Designing an antibody Fv against a bacterial RNase III domain

The site on this bacterial RNase III domain-containing protein posed a problem of mixed chemistry. Its largely helical surface carried many acidic side chains, with lysines and exposed hydrophobic groups among them, so a binder had to cover the greasy patches while accommodating charges of both signs. The structures described here were modeled, and every effect on binding is a prediction drawn from them, not a measurement.

The target, possibly one domain of a longer protein: MTKIQTNELPIRSYAYIGDAVYEVFVREKTIFLVTKPDKLHNITSSVVKAEFHTELLEKIQDFLNEEEKEIVRRARNLSVTTARRTNQTLHRLSTAFEALIGYLYLNDKNRLKALFEFIEPLIDEKII

The starting Fv: VH: EVQLQQSGPVLVKPGASVKISCKASGYKFTLFDMHWVRQSNGKSLEWIGRIRPRSGGTSYKHNFKDKASLTVDKSSSTAYMELHSLTSEDSAVYYCARTARFYWGQGTTLTVSS VL: QAVVTQESALTTSPGETVTLTCRSSTGAVSSLDFVNWVQEKPDHLFTGLIAGTTARKPGVPARFSGSLIGDKAALTITGAQTEDEAIYFCALTYGGEAVFGGGTKLTVL

Folding the sequences together gives this model.
Amino acid sequence: MTKIQTNELPIRSYAYIGDAVYEVFVREKTIFLVTKPDKLHNITSSVVKAEFHTELLEKIQDFLNEEEKEIVRRARNLSVTTARRTNQTLHRLSTAFEALIGYLYLNDKNRLKALFEFIEPLIDEKII
Amino acid sequence: EVQLQQSGPVLVKPGASVKISCKASGYKFTLFDMHWVRQSNGKSLEWIGRIRPRSGGTSYKHNFKDKASLTVDKSSSTAYMELHSLTSEDSAVYYCARTARFYWGQGTTLTVSS
Amino acid sequence: QAVVTQESALTTSPGETVTLTCRSSTGAVSSLDFVNWVQEKPDHLFTGLIAGTTARKPGVPARFSGSLIGDKAALTITGAQTEDEAIYFCALTYGGEAVFGGGTKLTVL
């Protein structure tokens, strides 16, 4: 029986788990900043939304190594119809950011830690 | 209420080392980075470096790499900056500042005089 | 190194609107440069005004606003008051390093 290696998963699988991993990372900060549930949801949403993912992805380009850039490139190539909708580029780039996180979570947790340390100040400036 | 309370003014001779403290309150100390900045002779602010309290990881501006050492004590919510091999050019007001809305300490005046 | 450039001095009058600017040598200032504006008053009293380019700190008067204008960041004081006479610094983040501008001395006559 052939086992699927964590470095051989589809990009959408990486994005799927990466979305959750990123959300946990954000929530570990936001739960200490506000006490009211409505305000907690609003502050967390500001940094987990697709628009912010694309801003982060842009900022980290020079931080990424070649392997990580390949993951981003594969994720960006998932969409085929971008010209008809203004948000499709946004969704594709957000998926790429999530896929990068998911890939690193499964294959290189030390590198994920370094990425999170790199972006944490950007998140901090946004949530306050 | 976020507060950063720094240690008092210091007068030392050239060649000495000093350690400046910055006690944080009003937030969970490990959530945000602590930066250190100085202002000499009413001039512009100079960024010295930052420390991440959770890991102790540091980053320094190049010209301060051999001048400053940043540490934290998580149990007391206190950040420290040690300054080495002091000269009169190091005389300044030194500030700790937390990231995310830049909450500032009150400043620590360092005077290096022969 | 990045160099952050500000006007050295500006003069305004009470009730006037004044805009201070913050320029980066590395290119246009973007929302991810996370511009912070800090006010220095006598006796080295530093107060953060704006974080994240546009977000006012709690307790900062509404007359202070932050924005991006063209390729620069801007701090606008709408209806300046005499107590706004101070030195104003901007700071930009570059890869975990903060870079301060030289400061703008605002005189309110």
């Amino acid at each position: 029986m052939t086992k699927i290696q964590t470095n051989e998963l589809p990009i959408r699988s990486y994005a799927y788990i990466g979305d959750a991993v990123y959300e946990v990372f954000v929530r570990e900060k936001t739960i200490f900043l506000v006490t009211k549930p409505d305000k907690l949801h609003n502050i967390t949403s500001s940094v987990v939304k697709a628009e912010f993912h694309t801003e982060l992805l842009e900022k980290i380009q020079d931080f990424l190594n070649e392997e990580e850039k390949e993951i981003v490139r594969r994720a960006r190539n998932l969409s085929v119809t971008t010209a008809r909708r203004t948000n499709q580029t946004l969704h594709r780039l957000s998926t790429a950011f999530e896929a990068l996180i998911g890939y690193l979570y499964l294959n290189d947790k030390n590198r994920l830690k370094a990425l999170f340390e790199f972006i944490e100040p950007l998140i901090d400036e946004k949530i306050i | 209420e976020v507060q950063l309370q720094q240690s008092g003014p210091v007068l030392v001779k050239p060649g000495a080392s000093v350690k400046i403290s910055c006690k944080a309150s009003g937030y969970k100390f490990t959530l945000f980075d602590m930066h250190w900045v100085r202002q000499s002779n009413g001039k512009s602010l100079e960024w010295i470096g930052r420390i991440r309290p959770r890991s102790g990881g540091t980053s320094y501006k190049h010209n301060f790499k051999d001048k400053a050492s940043l540490t934290v004590d998580k149990s007391s919510s206190t950040a420290y900056m040690e300054l080495h091999s002091l000269t009169s050019e190091d005389s300044a007001v030194y500030y700790c500042a937390r990231t995310a809305r830049f909450y500032w300490g009150q400043g620590t005046t360092l005077t290096v005089s022969s | 190194q990045a160099v952050v450039t500000q006007e050295s001095a500006l003069t305004t009058s009470p009730g006037e609107t004044v805009t201070l600017t913050c320029r980066s040598s590395t290119g246009a200032v973007s929302s991810l440069d996370f511009v912070n504006w800090v006010q220095e008053k006598p006796d080295h009293l530093f107060t953060g005004l704006i974080a994240g380019t546009t977000a006012r700190k709690p307790g900062v008067p509404a007359r202070f606003s932050g924005s991006l204008i063209g390729d620069k960041a801007a701090l606008t004081i709408t209806g300046a008051q005499t107590e706004d006479e101070a030195i104003y610094f901007c700071a930009l983040t570059y890869g975990g390093e903060a870079v301060f501008g030289g400061g703008t001395k605002l005189t309110v006559l």

Heavy- and light-chain residues carry the prefixes H: and L:, and target residues carry none. Numbering runs sequentially along each chain rather than following an antibody scheme. Each mutant was made from the parent, the best design at that point, and compared with it.

Mutant 1. H:L31V was combined with L:F34L. In CDR-H1, H:L31 had packed against K29 and F32 and made a backbone hydrogen bond to K29, while L:F34 in CDR-L1 had rested on L122 and E125. Predicted binding was much weaker, and the parent stayed. The model found no reliable pose. Both mutations shortened a hydrophobic side chain at the interface, and either could have loosened the fit.

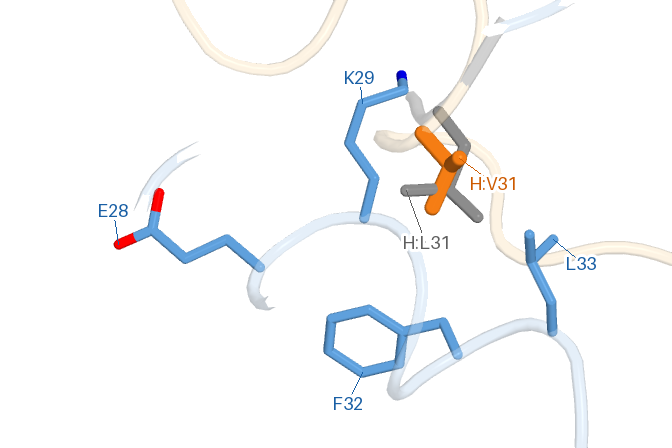
H:L31V near target E28, K29, F32 and L33, with the old side chain gray, the new one orange and target residues blue, as in all close-ups. The close-ups each come from a single predicted structure, whose polar contacts are dashed; a bond that most other predictions lack is treated as absent in the text.

Mutant 2. L:L32I and L:N36D both lay in CDR-L1. The leucine had packed on E55 and K59, with a backbone hydrogen bond to K59, and the asparagine had only grazed E125. By the model, this mutant was far less likely to bind, and it was dropped. No dependable pose emerged, so contacts offered no explanation. The asparagine may have helped support the loop, but its role could not be separated from the leucine's.

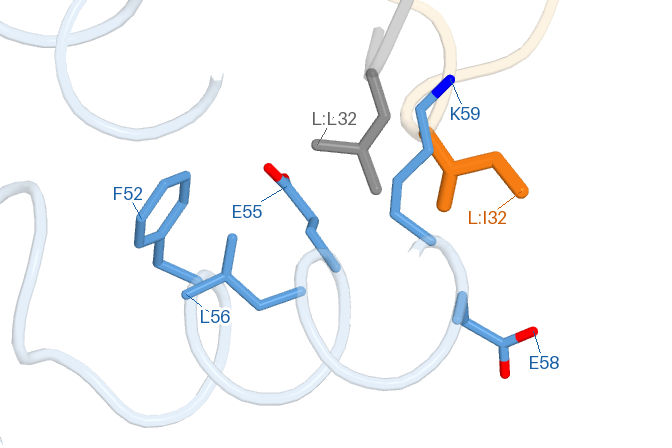
L:L32I beside target F52, E55, L56, E58 and K59.

Mutant 3. H:R54K came with L:N36T. In CDR-H2, H:R54 had formed a salt bridge with E120 while sitting near the like charge of K29; L:N36 had lain at the edge of E125. The pair was predicted to destabilize the complex severely and was not kept. Again the Fv could not be placed with confidence. Losing L:N36 was common to this mutant and the last, a hint that it mattered more than its faint contact implied.

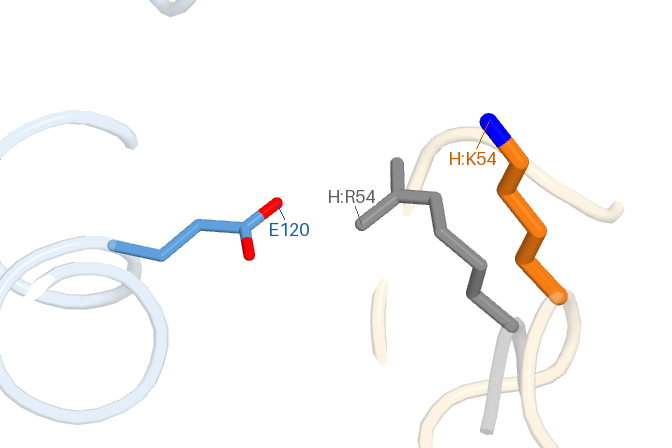
H:R54K and target E120, with the mutant laid onto the parent's pose.

Mutant 4. L:S30R and L:A55K added positive charge to CDR-L1 and CDR-L2. The serine had made no lasting target contact, and the alanine had just reached I128, the target's last residue. This mutant was predicted to bind better and became the parent. L:K55 hydrogen-bonded to the backbone of K126 and packed on I128, whereas L:R30 found no steady partner, and the backbone bond from L:L32 to K59 disappeared. Lysine plausibly suited the spot by laying its hydrocarbon stem on isoleucine and offering its amino group to the backbone, though neither mutation was tested alone.

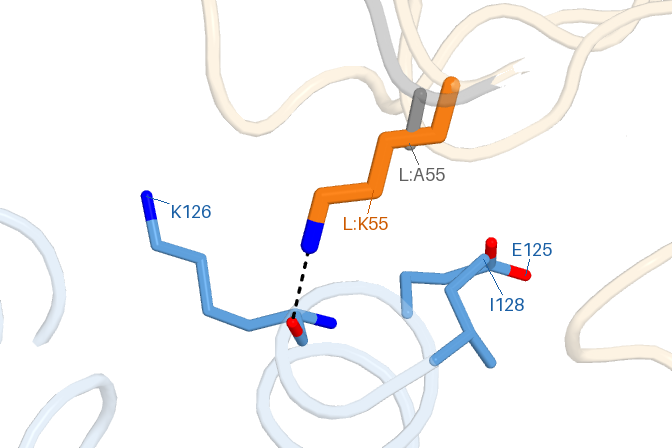
L:A55K with target E125, K126 and I128.

Mutant 5. H:L31V was paired with H:A100L in CDR-H3. H:L31 had retained its contacts with K29 and F32, and H:A100 had packed on I128 with its backbone hydrogen-bonded to E125. The model made binding much less likely, leaving the parent in place. It yielded no trustworthy pose. Valine at H:31 had now appeared twice with that result, perhaps because it lacked leucine's shape and reach, but crowding at H:100 was also possible.

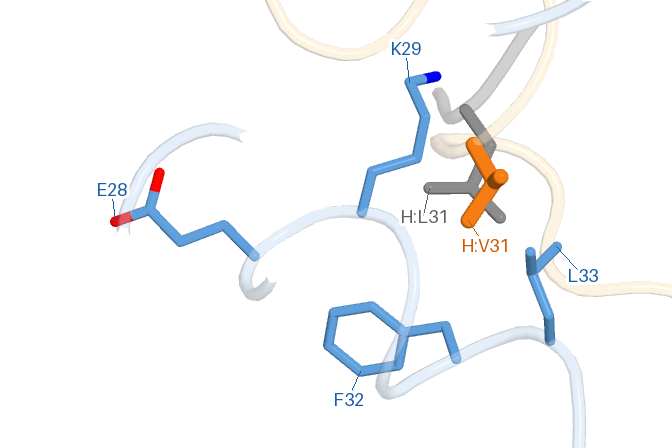
H:L31V among target E28, K29, F32 and L33.

Mutant 6. H:A100L was tried with L:L32V. The alanine had contacted E125 and I128, and the light-chain leucine had lain against E55 and K59. Predicted binding weakened sharply, and both mutations were set aside. H:L100 held no steady contact and L:V32 only brushed K59, although H:R101 gained packing on E125. A larger residue touching less suggested that H:100 needed to be small for the loop to approach the target's C-terminal end.

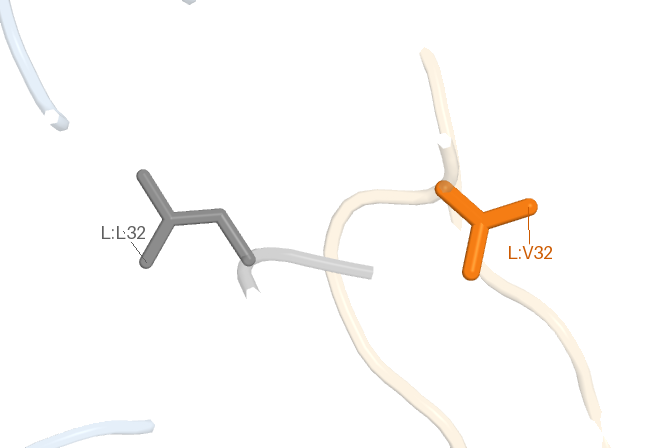
L:L32V, with the parent laid onto the mutant's pose and no target residue close enough to draw.

Mutant 7. H:G56D in CDR-H2 accompanied H:R101L in CDR-H3. The glycine had no regular partner, while the arginine had packed on I128 and hydrogen-bonded to its backbone. Predicted binding was essentially unchanged, so the parent was retained. Neither new residue engaged the target steadily. The arginine's contacts were apparently dispensable here, unless the aspartate compensated in some unseen way.

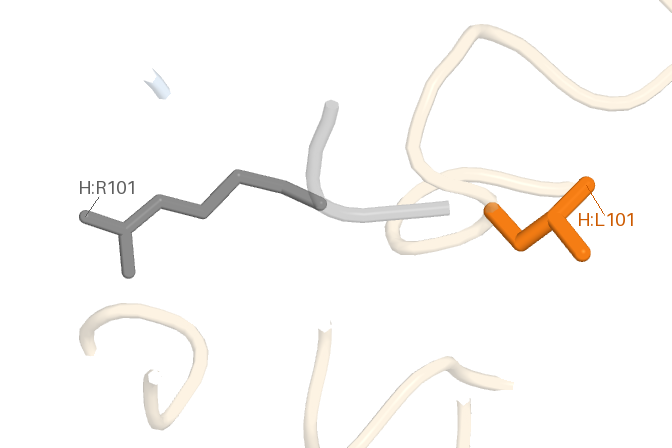
H:R101L, with the parent laid onto the mutant's pose and no target residue within drawing range.

Mutant 8. L:L32V and L:F34L trimmed two CDR-L1 side chains, which had packed on E55 and K59 and on L122 and E125, respectively. Together they were predicted to stabilize the complex, and both were carried forward. L:V32 now packed on K59 and L122, and L:L34 on P121, L122 and E125. L:R30 gained a salt bridge with D62, and L:Y94 met F118. Lost were the packing of H:F32 on L33, a salt bridge from L:D33 to K59 and the bond from L:K55 to the K126 backbone. The smaller side chains probably let the loop settle around L122. Each had earlier appeared in a mutant predicted to bind much worse, so the accompanying mutations or the parent evidently mattered.

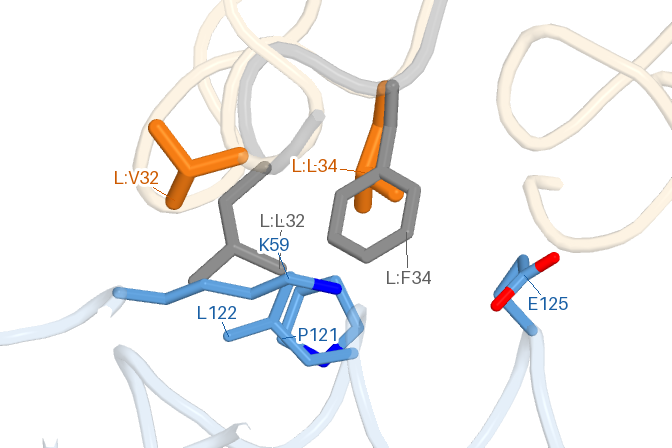
L:L32V and L:F34L with target K59, P121, L122 and E125, the parent laid onto the mutant's pose.

Mutant 9. H:R52A and H:R101K replaced two arginines. H:R52 in CDR-H2 had packed on E117 and hydrogen-bonded to its backbone, and H:R101 had done the same with I128. The mutant was predicted to bind worse and was discarded. H:A52 lost steady contact, and H:K101 kept only the packing, while H:R50 picked up a salt bridge with E117. Since mutant 7 had tolerated losing H:R101, the likelier cost was removing a long, basic side chain from the acidic E117 region.

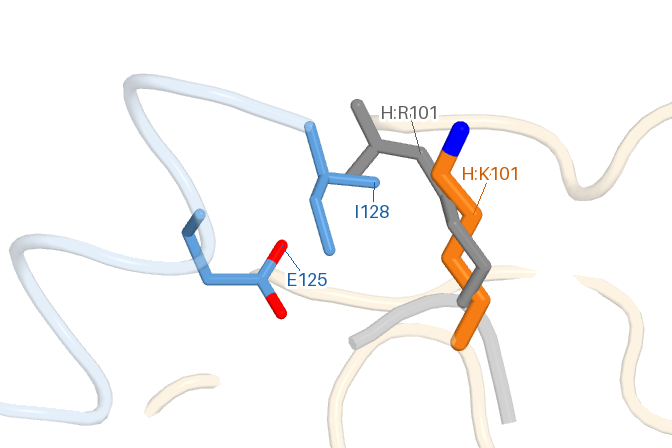
H:R101K beside target E125 and I128.

Mutant 10. H:K28H and H:D33S both altered CDR-H1, where the lysine had packed on F32 and the aspartate had lacked a steady target contact. By the model, this mutant was more likely to bind, and it took over as parent. H:H28 still packed on F32 and H:S33 remained unengaged, so the contacts did not explain the gain. A ring may have fitted better against phenylalanine, or removing an acid may have eased the approach to an acidic surface.

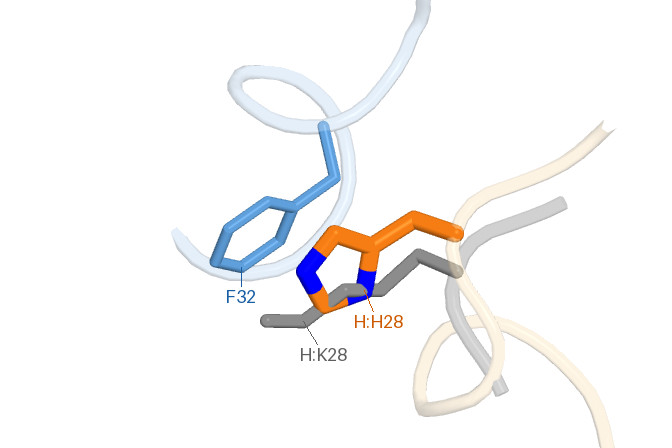
H:K28H against target F32.

Mutant 11. H:R98V and H:A100E changed CDR-H3, where the arginine had skimmed I128 and the alanine had packed on it. The mutant was predicted to bind far worse and was not pursued. No pose was convincing. Glutamate, like leucine before it, may have been too large for H:100, and it would have brought negative charge near D124 and E125. The arginine may also have shaped the base of the loop.

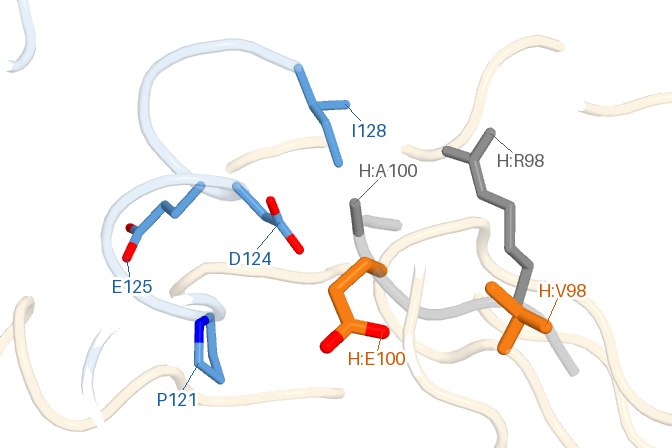
H:A100E and H:R98V near target P121, D124, E125 and I128.

Mutant 12. H:R54K was joined by L:G96P in CDR-L3. In this parent, H:R54 had only grazed E28, and L:G96 had grazed P121. The mutant was about as likely to bind, by the model, and the parent stood. Neither new residue made steady contact. L:R30 traded its D62 salt bridge for a hydrogen bond to the E58 backbone, close to the like charge of K59, and L:V32 gained E55. H:R52 and H:R101 lost their hydrogen bonds to the target backbone. This tolerance cast more suspicion on L:N36T in mutant 3, although H:R54 had then held a salt bridge.

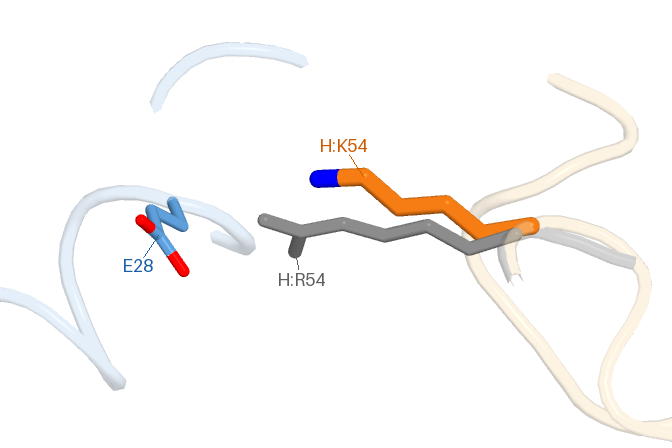
H:R54K near target E28.

Mutant 13. H:R98F was combined with the reversion L:L34F. The arginine had made slight contact with I128, and the leucine had covered P121, L122 and E125. A large destabilization was predicted, so the parent remained. The pose shifted, with L:F34 packing on F52, L122 and E125, and H:F98 finding no steady partner. H:L31 lost its packing on K29, H:F32 moved from I128 to L33, and H:R101 lost its bond to I128. New contacts from H:T99 to I128 and L:R30 to E58 did not compensate. Either aromatic ring could have displaced the loops.

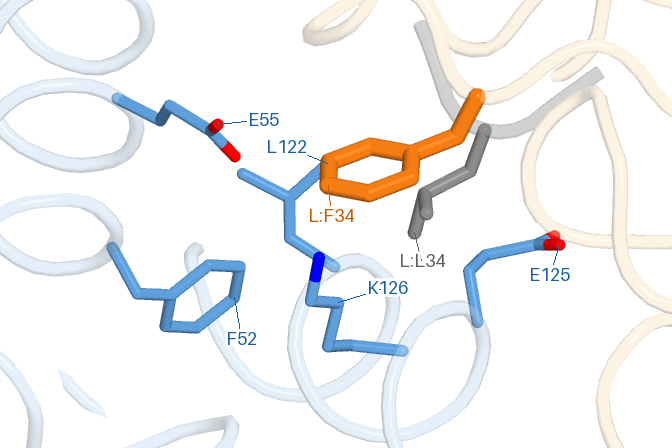
L:L34F with target F52, E55, L122, E125 and K126, the parent laid onto the mutant's pose.

Mutant 14. H:R101F came with L:G95R in CDR-L3. The arginine had packed and hydrogen-bonded at I128, and the glycine had lightly touched F118 and P121. Predicted binding was far weaker, and neither mutation was kept. H:F101 made no steady contact, while L:R95 packed on F63 and F118. H:F32, H:F102 and L:K55 gained contacts at the target's C-terminal end, but H:R52 lost a salt bridge with E117 and L:V32 left L122. Given the earlier tolerance of leucine at H:101, a bulky charge wedged against the target's phenylalanines was the more plausible cause.

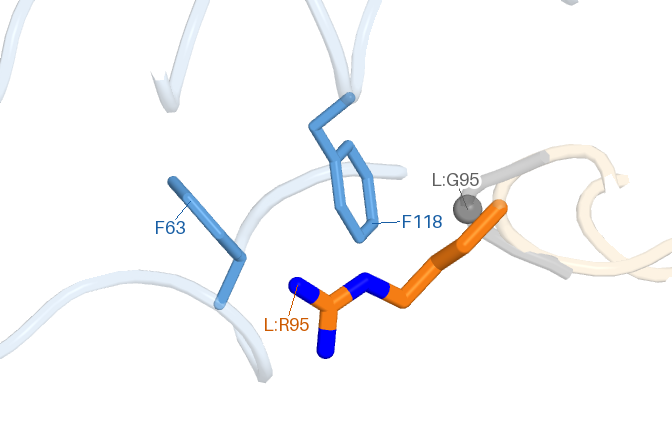
L:G95R against target F63 and F118.

Mutant 15. L:S31Q and L:K55R lengthened a serine that had brushed K59 and a lysine that had hydrogen-bonded to the E125 backbone. The model rated the mutant much less likely to bind, and the parent was kept. L:Q31 had no steady partner, and L:R55 scarcely reached E125 and I128. The L:R30 salt bridge with D62 and the L:V32 packing on L122 were both lost. Positive charge alone seemed not to reproduce lysine's contact, though the glutamine may also have unsettled CDR-L1.

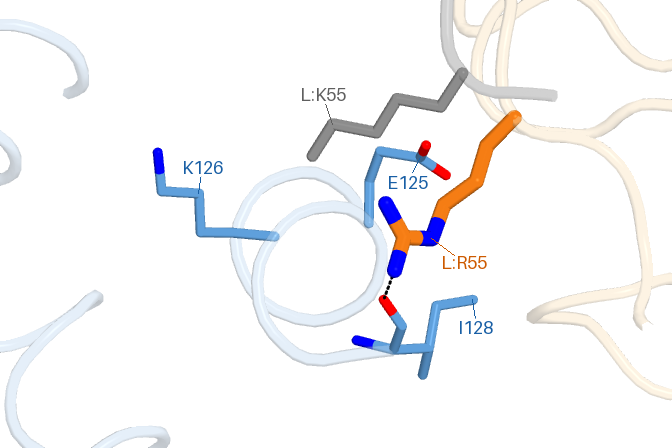
L:K55R near target E125, K126 and I128.

Mutant 16. H:L31H was paired with H:R98W. The leucine had packed on K29 and L33 with a backbone hydrogen bond to K29, and the arginine had lain at the fringe of I128. This mutant was predicted to bind much worse and was dropped. It gave no credible pose. Histidine, like valine, may have matched leucine's packing poorly, and tryptophan may have distorted the base of CDR-H3.

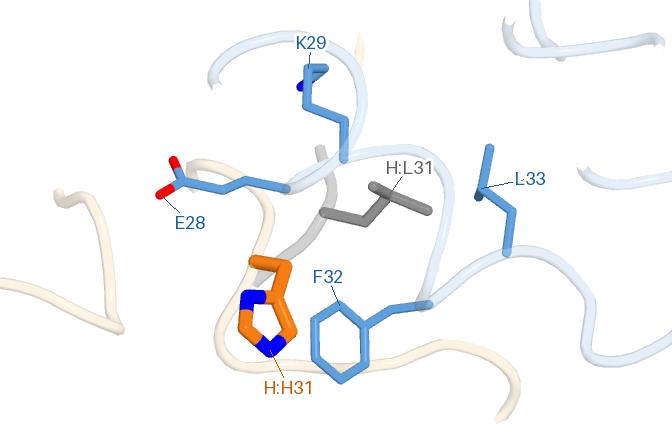
H:L31H among target E28, K29, F32 and L33.

Mutant 10 was the best design overall, carrying H:K28H, H:D33S, L:S30R, L:L32V, L:F34L and L:A55K. It was predicted to bind far better than the starting Fv, with moderate confidence in the modeled interface.

The final Fv: VH: EVQLQQSGPVLVKPGASVKISCKASGYHFTLFSMHWVRQSNGKSLEWIGRIRPRSGGTSYKHNFKDKASLTVDKSSSTAYMELHSLTSEDSAVYYCARTARFYWGQGTTLTVSS VL: QAVVTQESALTTSPGETVTLTCRSSTGAVRSVDLVNWVQEKPDHLFTGLIAGTTKRKPGVPARFSGSLIGDKAALTITGAQTEDEAIYFCALTYGGEAVFGGGTKLTVL

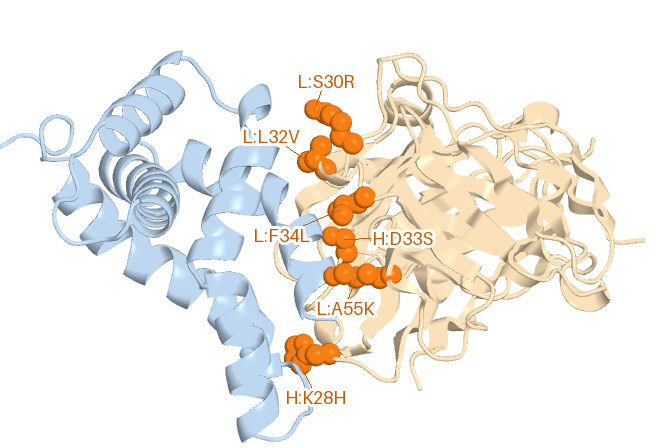
The whole final complex, with the target pale blue, the binder pale orange and side chains that differ from the start as orange spheres.

The predictions favored a binder that covered this target's hydrophobic patches with modestly sized side chains and placed basic residues around them. On the light chain, that meant valine at L:32 and leucine at L:34 around L122, with L:Y94 on F118. On the heavy chain, it meant leucine at H:31 against K29 and L33, histidine at H:28 on F32, and H:F32 and a small H:A100 against I128. The favored basic residues were arginine at H:52 for E117 and E120, arginine at L:30 for D62, and lysine at L:55 for the backbone near E125. H:R54 and H:R101 appeared more negotiable.

The predictions argued against enlarging H:100 or L:95, and against replacing H:L31, H:R98 or L:N36, even though the last two hardly touched the target. Because every mutation was tested in a pair, these preferences remained inferences about individual positions.